User: The target is a RiboL-PSP-HEPN domain-containing protein from Rhodobacterales.

Its sequence: MSEFENYSNELLQSSKEFLLQAKNSKSQVEEQRLFRASLTHAFFFLESQLNYIASHFENSVEFSTIEKSLLRERDIALEKGRFVITERQKYYNLEDRIEFLLARFAENLQKSKGDWFSNLKTSIAVRNRLVHPKNAHKITHADVERAILAALGCLSALYHAIFGKPFPPSALGLHLGPETQ

The starting minibinder: MSLDEIIEEALERLALYFPDEKVEEARRVMEAMGSPEEIIEEGKRRVKEAQQTKGETKKIPLFAMMGEFVEALAR

In silico complex, binder last:
Amino acid sequence: MSEFENYSNELLQSSKEFLLQAKNSKSQVEEQRLFRASLTHAFFFLESQLNYIASHFENSVEFSTIEKSLLRERDIALEKGRFVITERQKYYNLEDRIEFLLARFAENLQKSKGDWFSNLKTSIAVRNRLVHPKNAHKITHADVERAILAALGCLSALYHAIFGKPFPPSALGLHLGPETQ
Amino acid sequence: MSLDEIIEEALERLALYFPDEKVEEARRVMEAMGSPEEIIEEGKRRVKEAQQTKGETKKIPLFAMMGEFVEALAR
């Protein structure tokens, strides 16, 4: 396994393992702790994979400076009359980065956005509520399952559009795979 | 691992992501090389060339991942 594949697989496996452990939790406090860990790792996994995909194209002459800024998540500055990529971090909306890649590489953007897209939007909303200052939203098992499956569906769509085959971890769904070495 | 073993394992990993035509393209490239280091450098060269050529952006992942898998297997 490459270093990235090991890291990415570890994030996904941790997400699934936390979800499985929550099934056996002794208290609601422990269960919620495990659901939060599972959910956040599902998004770490998705975002790391998105960054991996984007890194393939970040130096391609076919992308404008603004498109490269989105791919790299690095800010733009005006230097000597030209817009250049800086080292300053710039966070883009996760959905926008995904749609950009699908629009660029998929044959039909709308067909590439199956049920996973709606489920991903719902899952992003659940994740965003975790940082709400009061009355943190209680996470259900279904919320976490939806997030993991939506991330896998998203990456399946991206890998199909870009590489020509489904994303291999999607075949396992919620089942644990072999541990990374 | 021998060079032949590294090539076959890298091809098995590439086949998870790419259709047979692309996997065979990577095979021909790797089999022309004499060492894992040569494969890694050839992958980098092909990636750089595709990055500089309009209309070739979609070709980049094959050779990037070829080099990445060979590098992992050779360590």
């Amino acid at each position: 396994m490459s270093e990235f594949e090991n890291y990415s697989n570890e994030l996904l496996q941790s997400s699934k393992e936390f979800l499985l452990q929550a099934k056996n939790s002794k208290s609601q406090v422990e269960e919620q702790r495990l659901f939060r860990a599972s959910l956040t790792h599902a998004f770490f996994f998705l975002e790391s994979q998105l960054n991996y995909i984007a890194s393939h194209f970040e130096n391609s002459v076919e992308f404008s400076t603004i498109e490269k800024s989105l791919l790299r998540e690095r800010d733009i500055a005006l230097e000597k009359g030209r817009f250049v990529i800086t080292e300053r971090q710039k966070y883009y909306n996760l959905e926008d980065r995904i749609e950009f890649l699908l629009a660029r590489f998929a044959e039909n953007l709308q067909k590439s956005k199956g049920d996973w897209f709606s489920n991903l939007k719902t899952s992003i909303a659940v994740r965003n509520r975790l940082v709400h200052p009061k009355n943190a939203h209680k996470i259900t098992h279904a919320d976490v399952e939806r997030a993991i499956l939506a991330a896998l569906g998203c990456l399946s769509a991206l890998y199909h559009a870009i590489f020509g085959k489904p994303f291999p971890p999607s075949a396992l769904g919620l089942h644990l795979g072999p541990e990374t070495q | 691992m021998s060079l032949d073993e590294i090539i076959e394992e890298a091809l098995e990993r590439l086949a998870l992501y790419f259709p047979d035509e692309k996997v065979e393209e990577a095979r021909r490239v790797m089999e022309a090389m004499g060492s894992p280091e040569e494969i890694i450098e050839e992958g980098k060269r092909r990636v750089k060339e595709a990055q500089q050529t309009k209309g070739e952006t979609k070709k980049i992942p094959l050779f990037a991942m070829m080099g990445e898998f060979v590098e992992a297997l050779a360590r």

Where is the site?

Expert: It combines the target's helical residues Glu5, Tyr52, His56, Phe57, Phe105 and Phe163 with loops around Glu62 and Lys165. The binder meets it through helices 1, 3 and 4 and adjoining loops. All structures and binding effects discussed here are computed predictions rather than measurements.

User: With the starting binder as the incumbent, the design to beat, what does Leu16→Lys + Tyr17→Met + Phe69→His do?

Expert: Predicted binding is about the same, so the incumbent stays. In helix 1, Met17 loses tyrosine's hydrogen bond to target Glu5 but gains contact with Phe163 and a backbone hydrogen bond with Lys165. Binder position 16 remains peripheral, and His69 in helix 4 only grazes Glu5. These changes may offset one another.

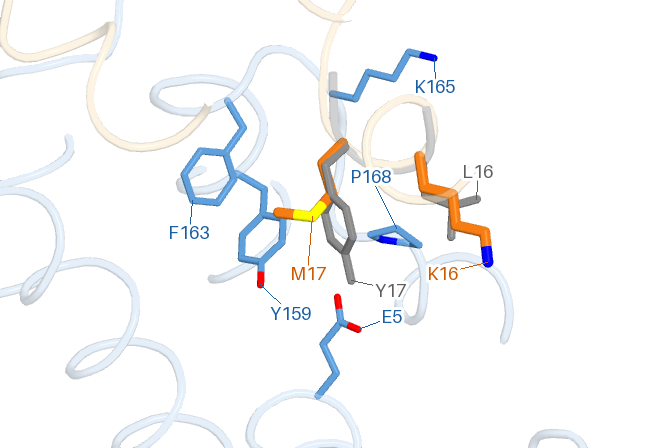
Tyr17→Met and Leu16→Lys near target Glu5, Phe163 and Lys165, with old side chains gray, new ones orange and target residues blue. The close-ups each come from a single predicted structure, whose polar contacts are dashed; the text counts only contacts that most of the models share.

User: What about Pro61→Phe?

Expert: This mutant is expected to be neutral and is not kept. In helix 4, proline rests against target His56, Phe57 and Phe163. Phenylalanine also reaches Ile53 and Ile162, but binder Thr57 loses hydrogen bonds to target Ser60 and Glu62, perhaps cancelling the benefit.

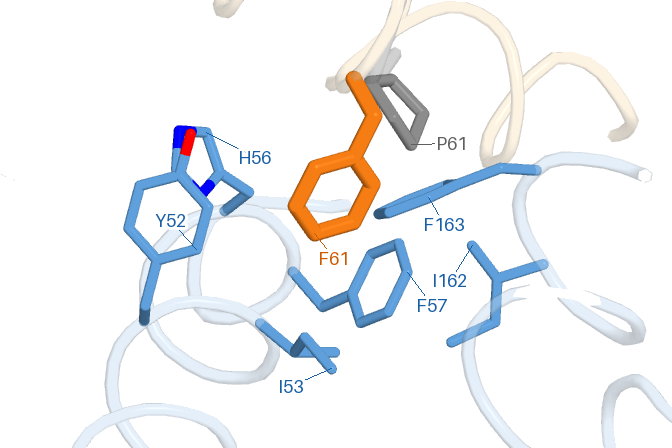
Pro61→Phe among target Ile53, His56, Phe57, Ile162 and Phe163.

User: And Gly55→His?

Expert: No real change is predicted, and glycine stays. This loop position makes a backbone hydrogen bond to target Glu62 with either residue, which may explain the tolerance.

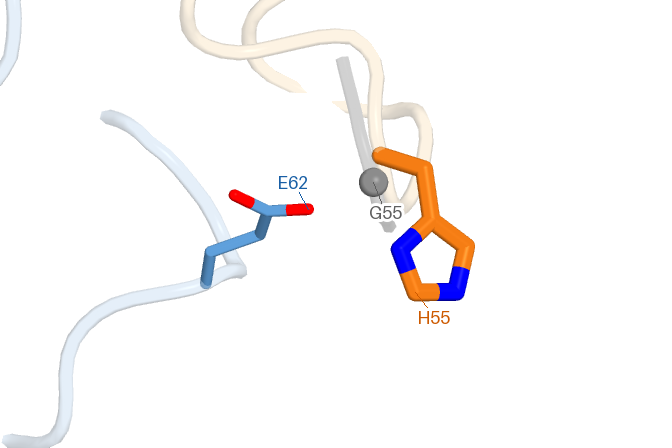
Gly55→His beside target Glu62.

User: How does Gln51→Met fare?

Expert: It is expected to hurt and is dropped. Both versions of this helix 3 residue lie against target Asn59 and share a backbone hydrogen bond with Val61, so the contacts don't explain the loss. A polar side chain may suit this polar loop better.

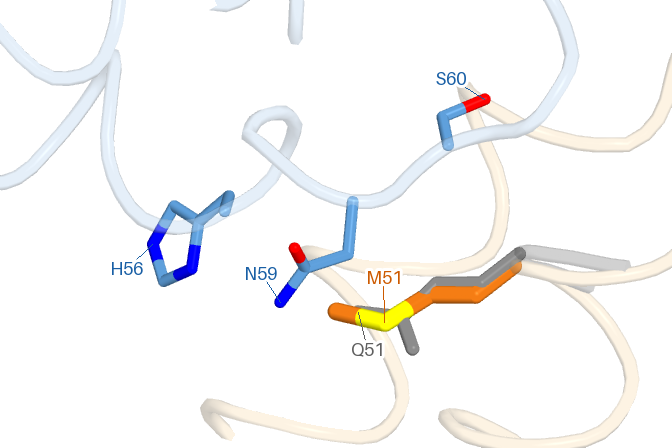
Gln51→Met near target His56, Asn59 and Ser60.

User: What happens with Gly55→Tyr + Lys58→Glu + Ile60→Lys?

Expert: A large predicted loss rules it out. In the incumbent, Gly55 bonds to target Glu62, while in helix 4 Ile60 touches target His56 and Lys58 meets target Phe105, Ile162 and the Ala161 backbone. The mutant cannot be placed reliably on the target. Added bulk or altered charge could be responsible, but no single edit can be blamed.

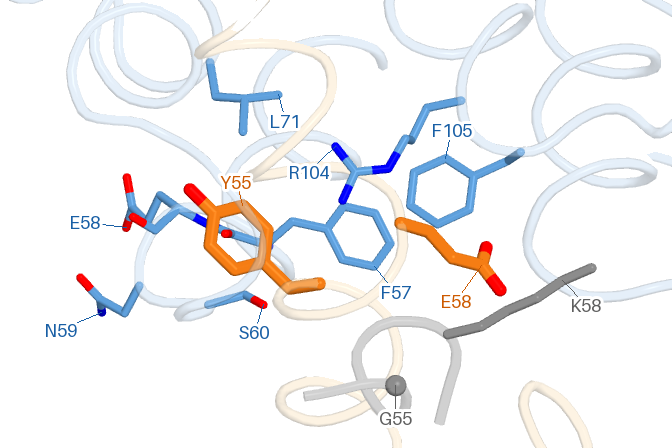
Lys58→Glu and Gly55→Tyr laid onto the earlier design's pose, near target Phe57, Ser60, Arg104 and Phe105.

User: What about Phe69→Tyr?

Expert: This edit is expected to help, and the mutant becomes the incumbent. Phenylalanine in helix 4 already leans on target Glu5. Tyrosine keeps that contact, adds a hydrogen bond to Glu5 and reaches target Ser2. Its hydroxyl probably gives the ring a better match to this polar patch.

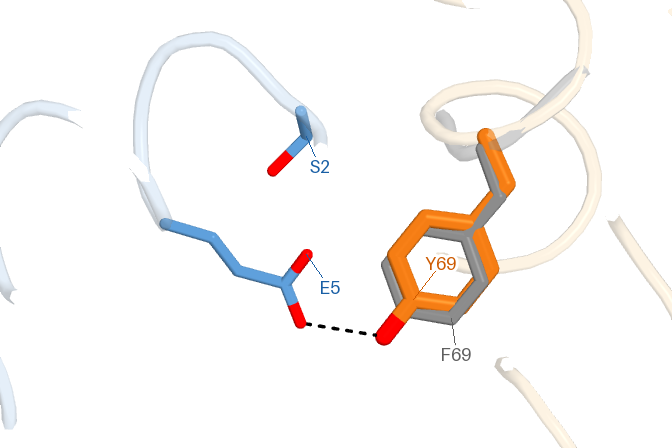
Phe69→Tyr beside target Ser2 and Glu5.

User: And Phe18→Tyr?

Expert: It is expected to hurt badly, so phenylalanine stays. Binder Phe18, in the loop after helix 1, sits against target Phe163, whereas the mutant has no dependable bound arrangement. The spot may be too snug or too nonpolar for a hydroxyl, which is costly to bury without a partner.

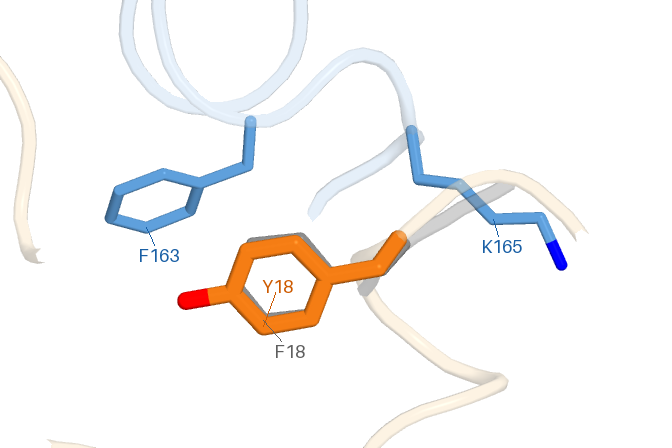
Phe18→Tyr overlaid on the earlier design's pose, near target Phe163 and Lys165.

User: What does Lys59→Leu do?

Expert: It brings a predicted gain and is carried forward. Neither residue at this helix 4 position keeps a contact with the target. Elsewhere, binder Tyr17 gains packing against target Glu5 and Phe163, while binder Thr57 loses its hydrogen bond to target Ser60. The effect is presumably indirect, perhaps through leucine steadying the helix.

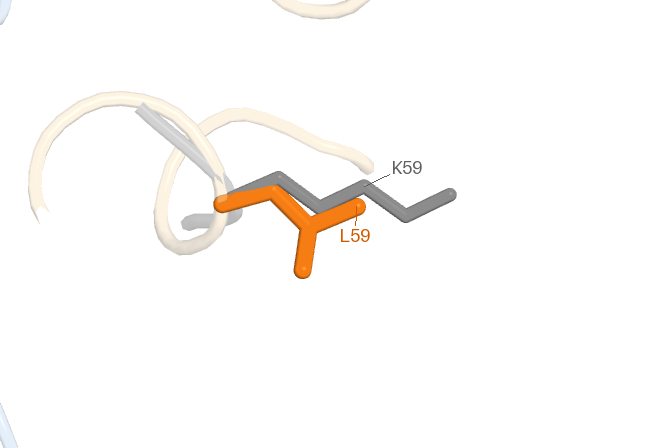
Lys59→Leu, with no target residue close enough to draw.

User: How about Met33→Gln?

Expert: The prediction is essentially unchanged, and the incumbent holds. Neither side chain engages the target from this loop.

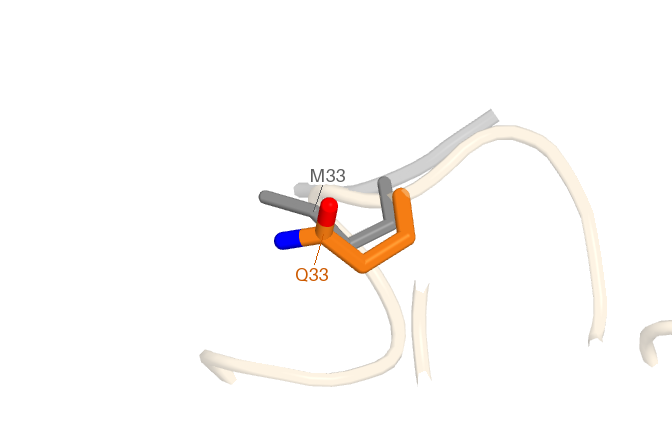
Met33→Gln, with no target residue within drawing range.

User: And Glu56→Gln?

Expert: Neither gain nor loss is expected, so glutamate stays. This loop residue has no lasting target contact in either form, and its charge appears to matter little.

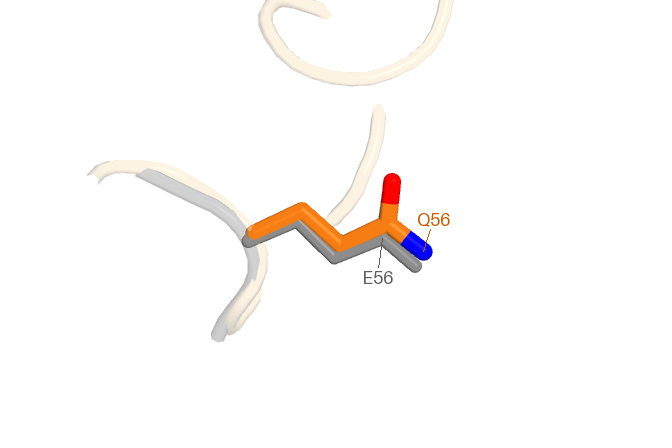
Glu56→Gln, with no target residue near enough to show.

User: What comes of Glu8→Arg + Gln51→Glu + Gly67→Val?

Expert: Together they give a predicted gain, and all three join the incumbent. Glu51 retains glutamine's contact with target Asn59 and backbone bond with Val61. Binder positions 8, in helix 1, and 67, in helix 4, make no persistent target contact before or after, though neighbouring Glu68 picks up packing against target Ser2. The contacts offer little explanation, and the credit cannot be assigned to one edit.

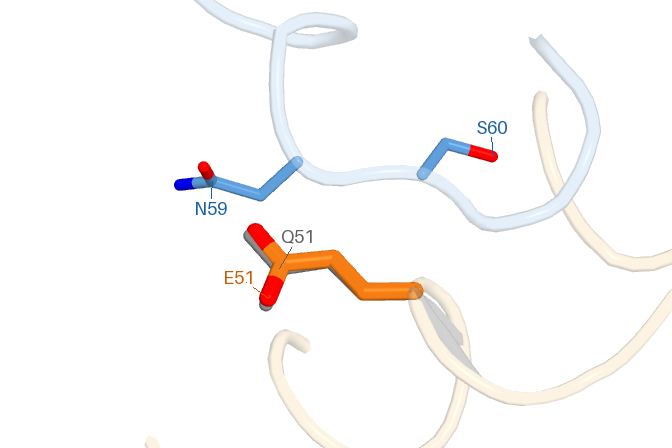
Gln51→Glu beside target Asn59 and Ser60.

User: What about Met33→Gly + Lys44→Glu + Lys58→Glu?

Expert: The mutant is predicted to tie with the incumbent and is set aside. Binder positions 33 and 44, the latter in helix 3, stay out of the interface. Glu58 loses lysine's bond to the target Ala161 backbone and only brushes Phe105, while binder Thr57 regains hydrogen bonds to target Ser60 and Glu62, possibly compensating. This suggests that Lys58→Glu alone does not account for the earlier large loss.

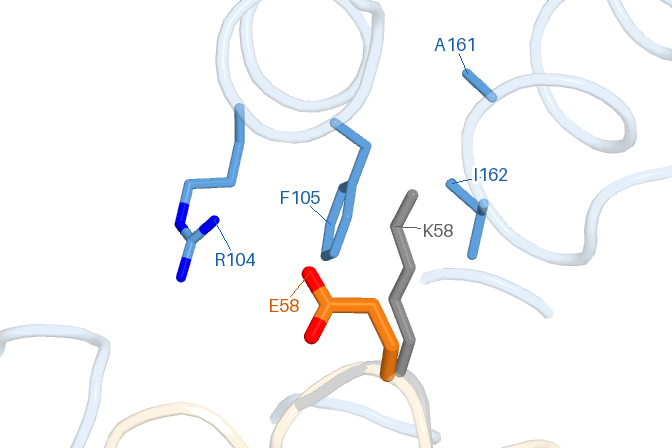
Lys58→Glu near target Arg104, Phe105, Ala161 and Ile162.

User: And Lys58→Arg?

Expert: Expected binding holds level, so lysine remains. Arginine preserves the packing against target Phe105 and the bond to the Ala161 backbone, and also bonds to the Phe105 backbone. An extra hydrogen bond need not pay, since it may merely replace one with water.

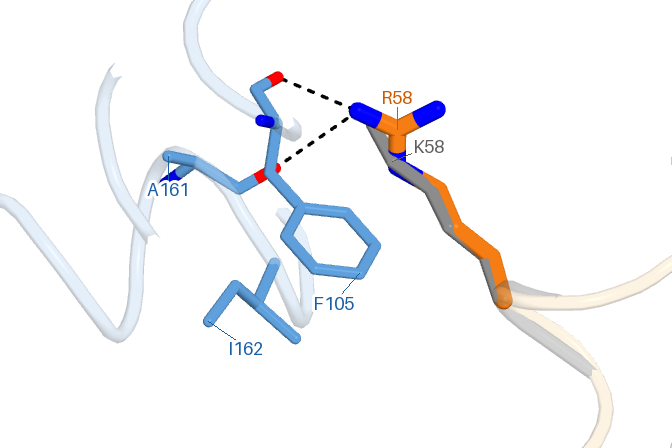
Lys58→Arg near target Phe105, Ala161 and Ile162.

User: How does Pro61→Ser fare?

Expert: It makes little predicted difference and is not adopted. Serine gives up proline's contact with target Phe57, still touches His56 and Phe163, and hydrogen-bonds to His56. Among other shifts, binder Arg13 forms a salt bridge with target Glu5, while binder Tyr69 loses contact with target Ser2. The trades seem to balance.

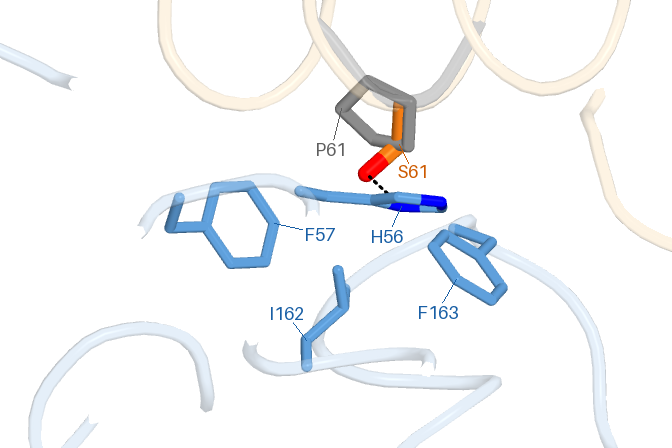
Pro61→Ser among target His56, Phe57, Ile162 and Phe163.

User: What does Gln52→Ile do?

Expert: It is expected neither to help nor to hurt, leaving the incumbent in place. From helix 3, glutamine only skims target Asn59 and Val61, and isoleucine skims just Val61, probably too lightly for its hydrophobicity to count.

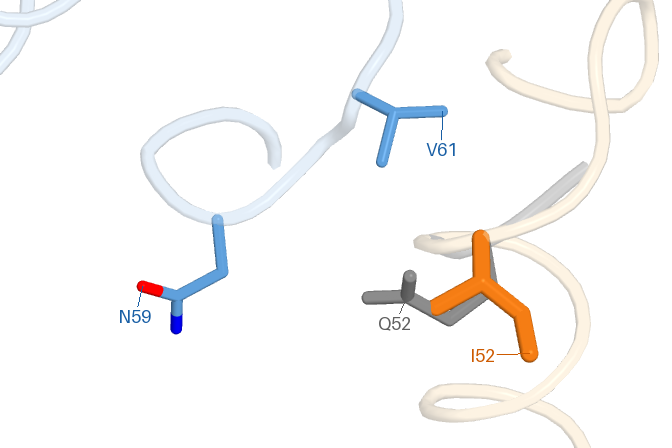
Gln52→Ile near target Asn59 and Val61.

User: And Phe18→Lys?

Expert: The predicted loss is large, and the edit is rejected. The loop loses the ring that lies against target Phe163, and no trustworthy placement emerges. As with tyrosine, the likely problem is a polar group, here a charged one, entering a nonpolar contact.

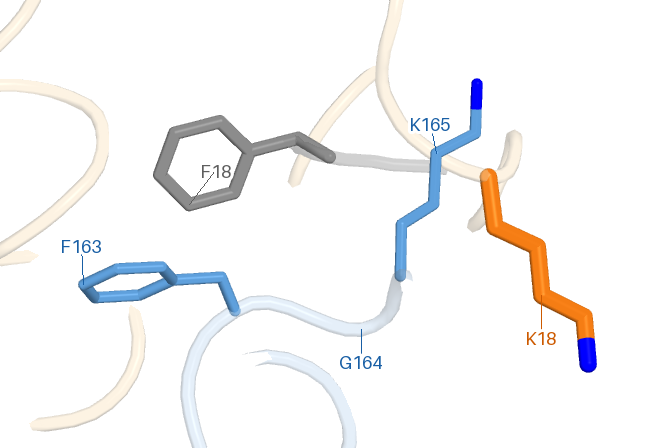
Phe18→Lys laid onto the earlier design's pose, near target Phe163, Gly164 and Lys165.

User: What about Lys58→Leu + Pro61→Leu + Tyr69→Asn?

Expert: This combination is expected to hurt severely, so the incumbent stands. It alters helix 4 residues that meet target Phe105 and Ala161, the His56, Phe57 and Phe163 cluster, and Ser2 and Glu5. The mutant's position is too uncertain to read new contacts. Because binder positions 58 and 61 tolerate other substitutions, losing the Tyr69 ring is a plausible cause, but no mutant isolates it.

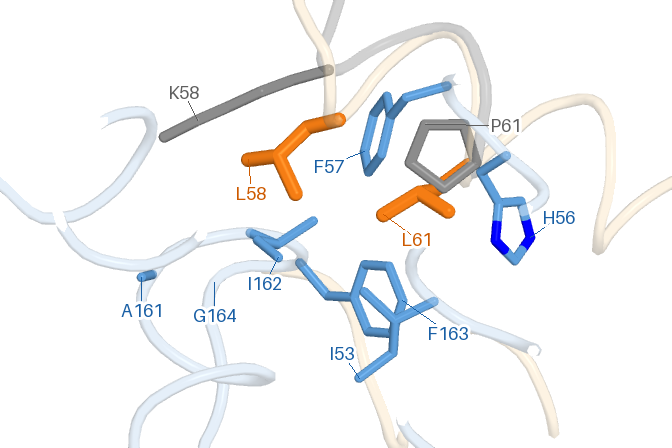
Pro61→Leu and Lys58→Leu overlaid on the earlier design's pose, near target His56, Phe57, Ala161 and Phe163.

User: Which design comes out best overall?

Expert: The one carrying Glu8→Arg + Gln51→Glu + Lys59→Leu + Gly67→Val + Phe69→Tyr. It shows a large predicted gain over the start, with a confidently modelled interface.

Its sequence: MSLDEIIREALERLALYFPDEKVEEARRVMEAMGSPEEIIEEGKRRVKEAEQTKGETKLIPLFAMMVEYVEALAR

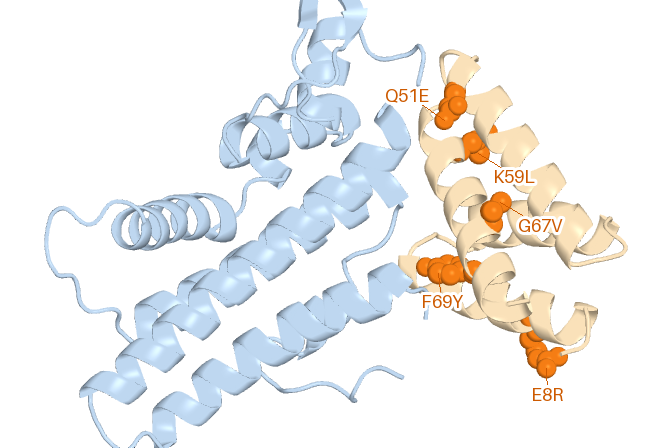
The whole final complex, with the target pale blue, the binder pale orange and side chains that differ from the start as orange spheres.

User: What does this target want from a binder?

Expert: The predictions favor nonpolar packing around target Phe163, supplied by binder Tyr17, Phe18, Pro61 and Met65. Near the target's N-terminus, they favor side chains that both pack and hydrogen-bond: binder Tyr17 and Tyr69 with target Glu5, and binder Glu68 with target Ser2 and Tyr52.

Backbone hydrogen bonds hold the target's loops, linking binder positions 15 and 17 to Lys165, 51 to Val61 and 55 to Glu62. Binder Thr57 and Lys58 cover target Phe105, and binder Ile60 rests on target His56. Position 51 appears to prefer polar glutamine or glutamate, and leucine is favored at 59 despite lacking a steady target contact.

Binder positions 58 and 61 accept some quite different side chains, though extra contacts there bring no predicted gain. The predictions argue against tyrosine or lysine in place of Phe18 and against methionine at 51, and suggest caution in replacing several of helix 4's contact residues at once.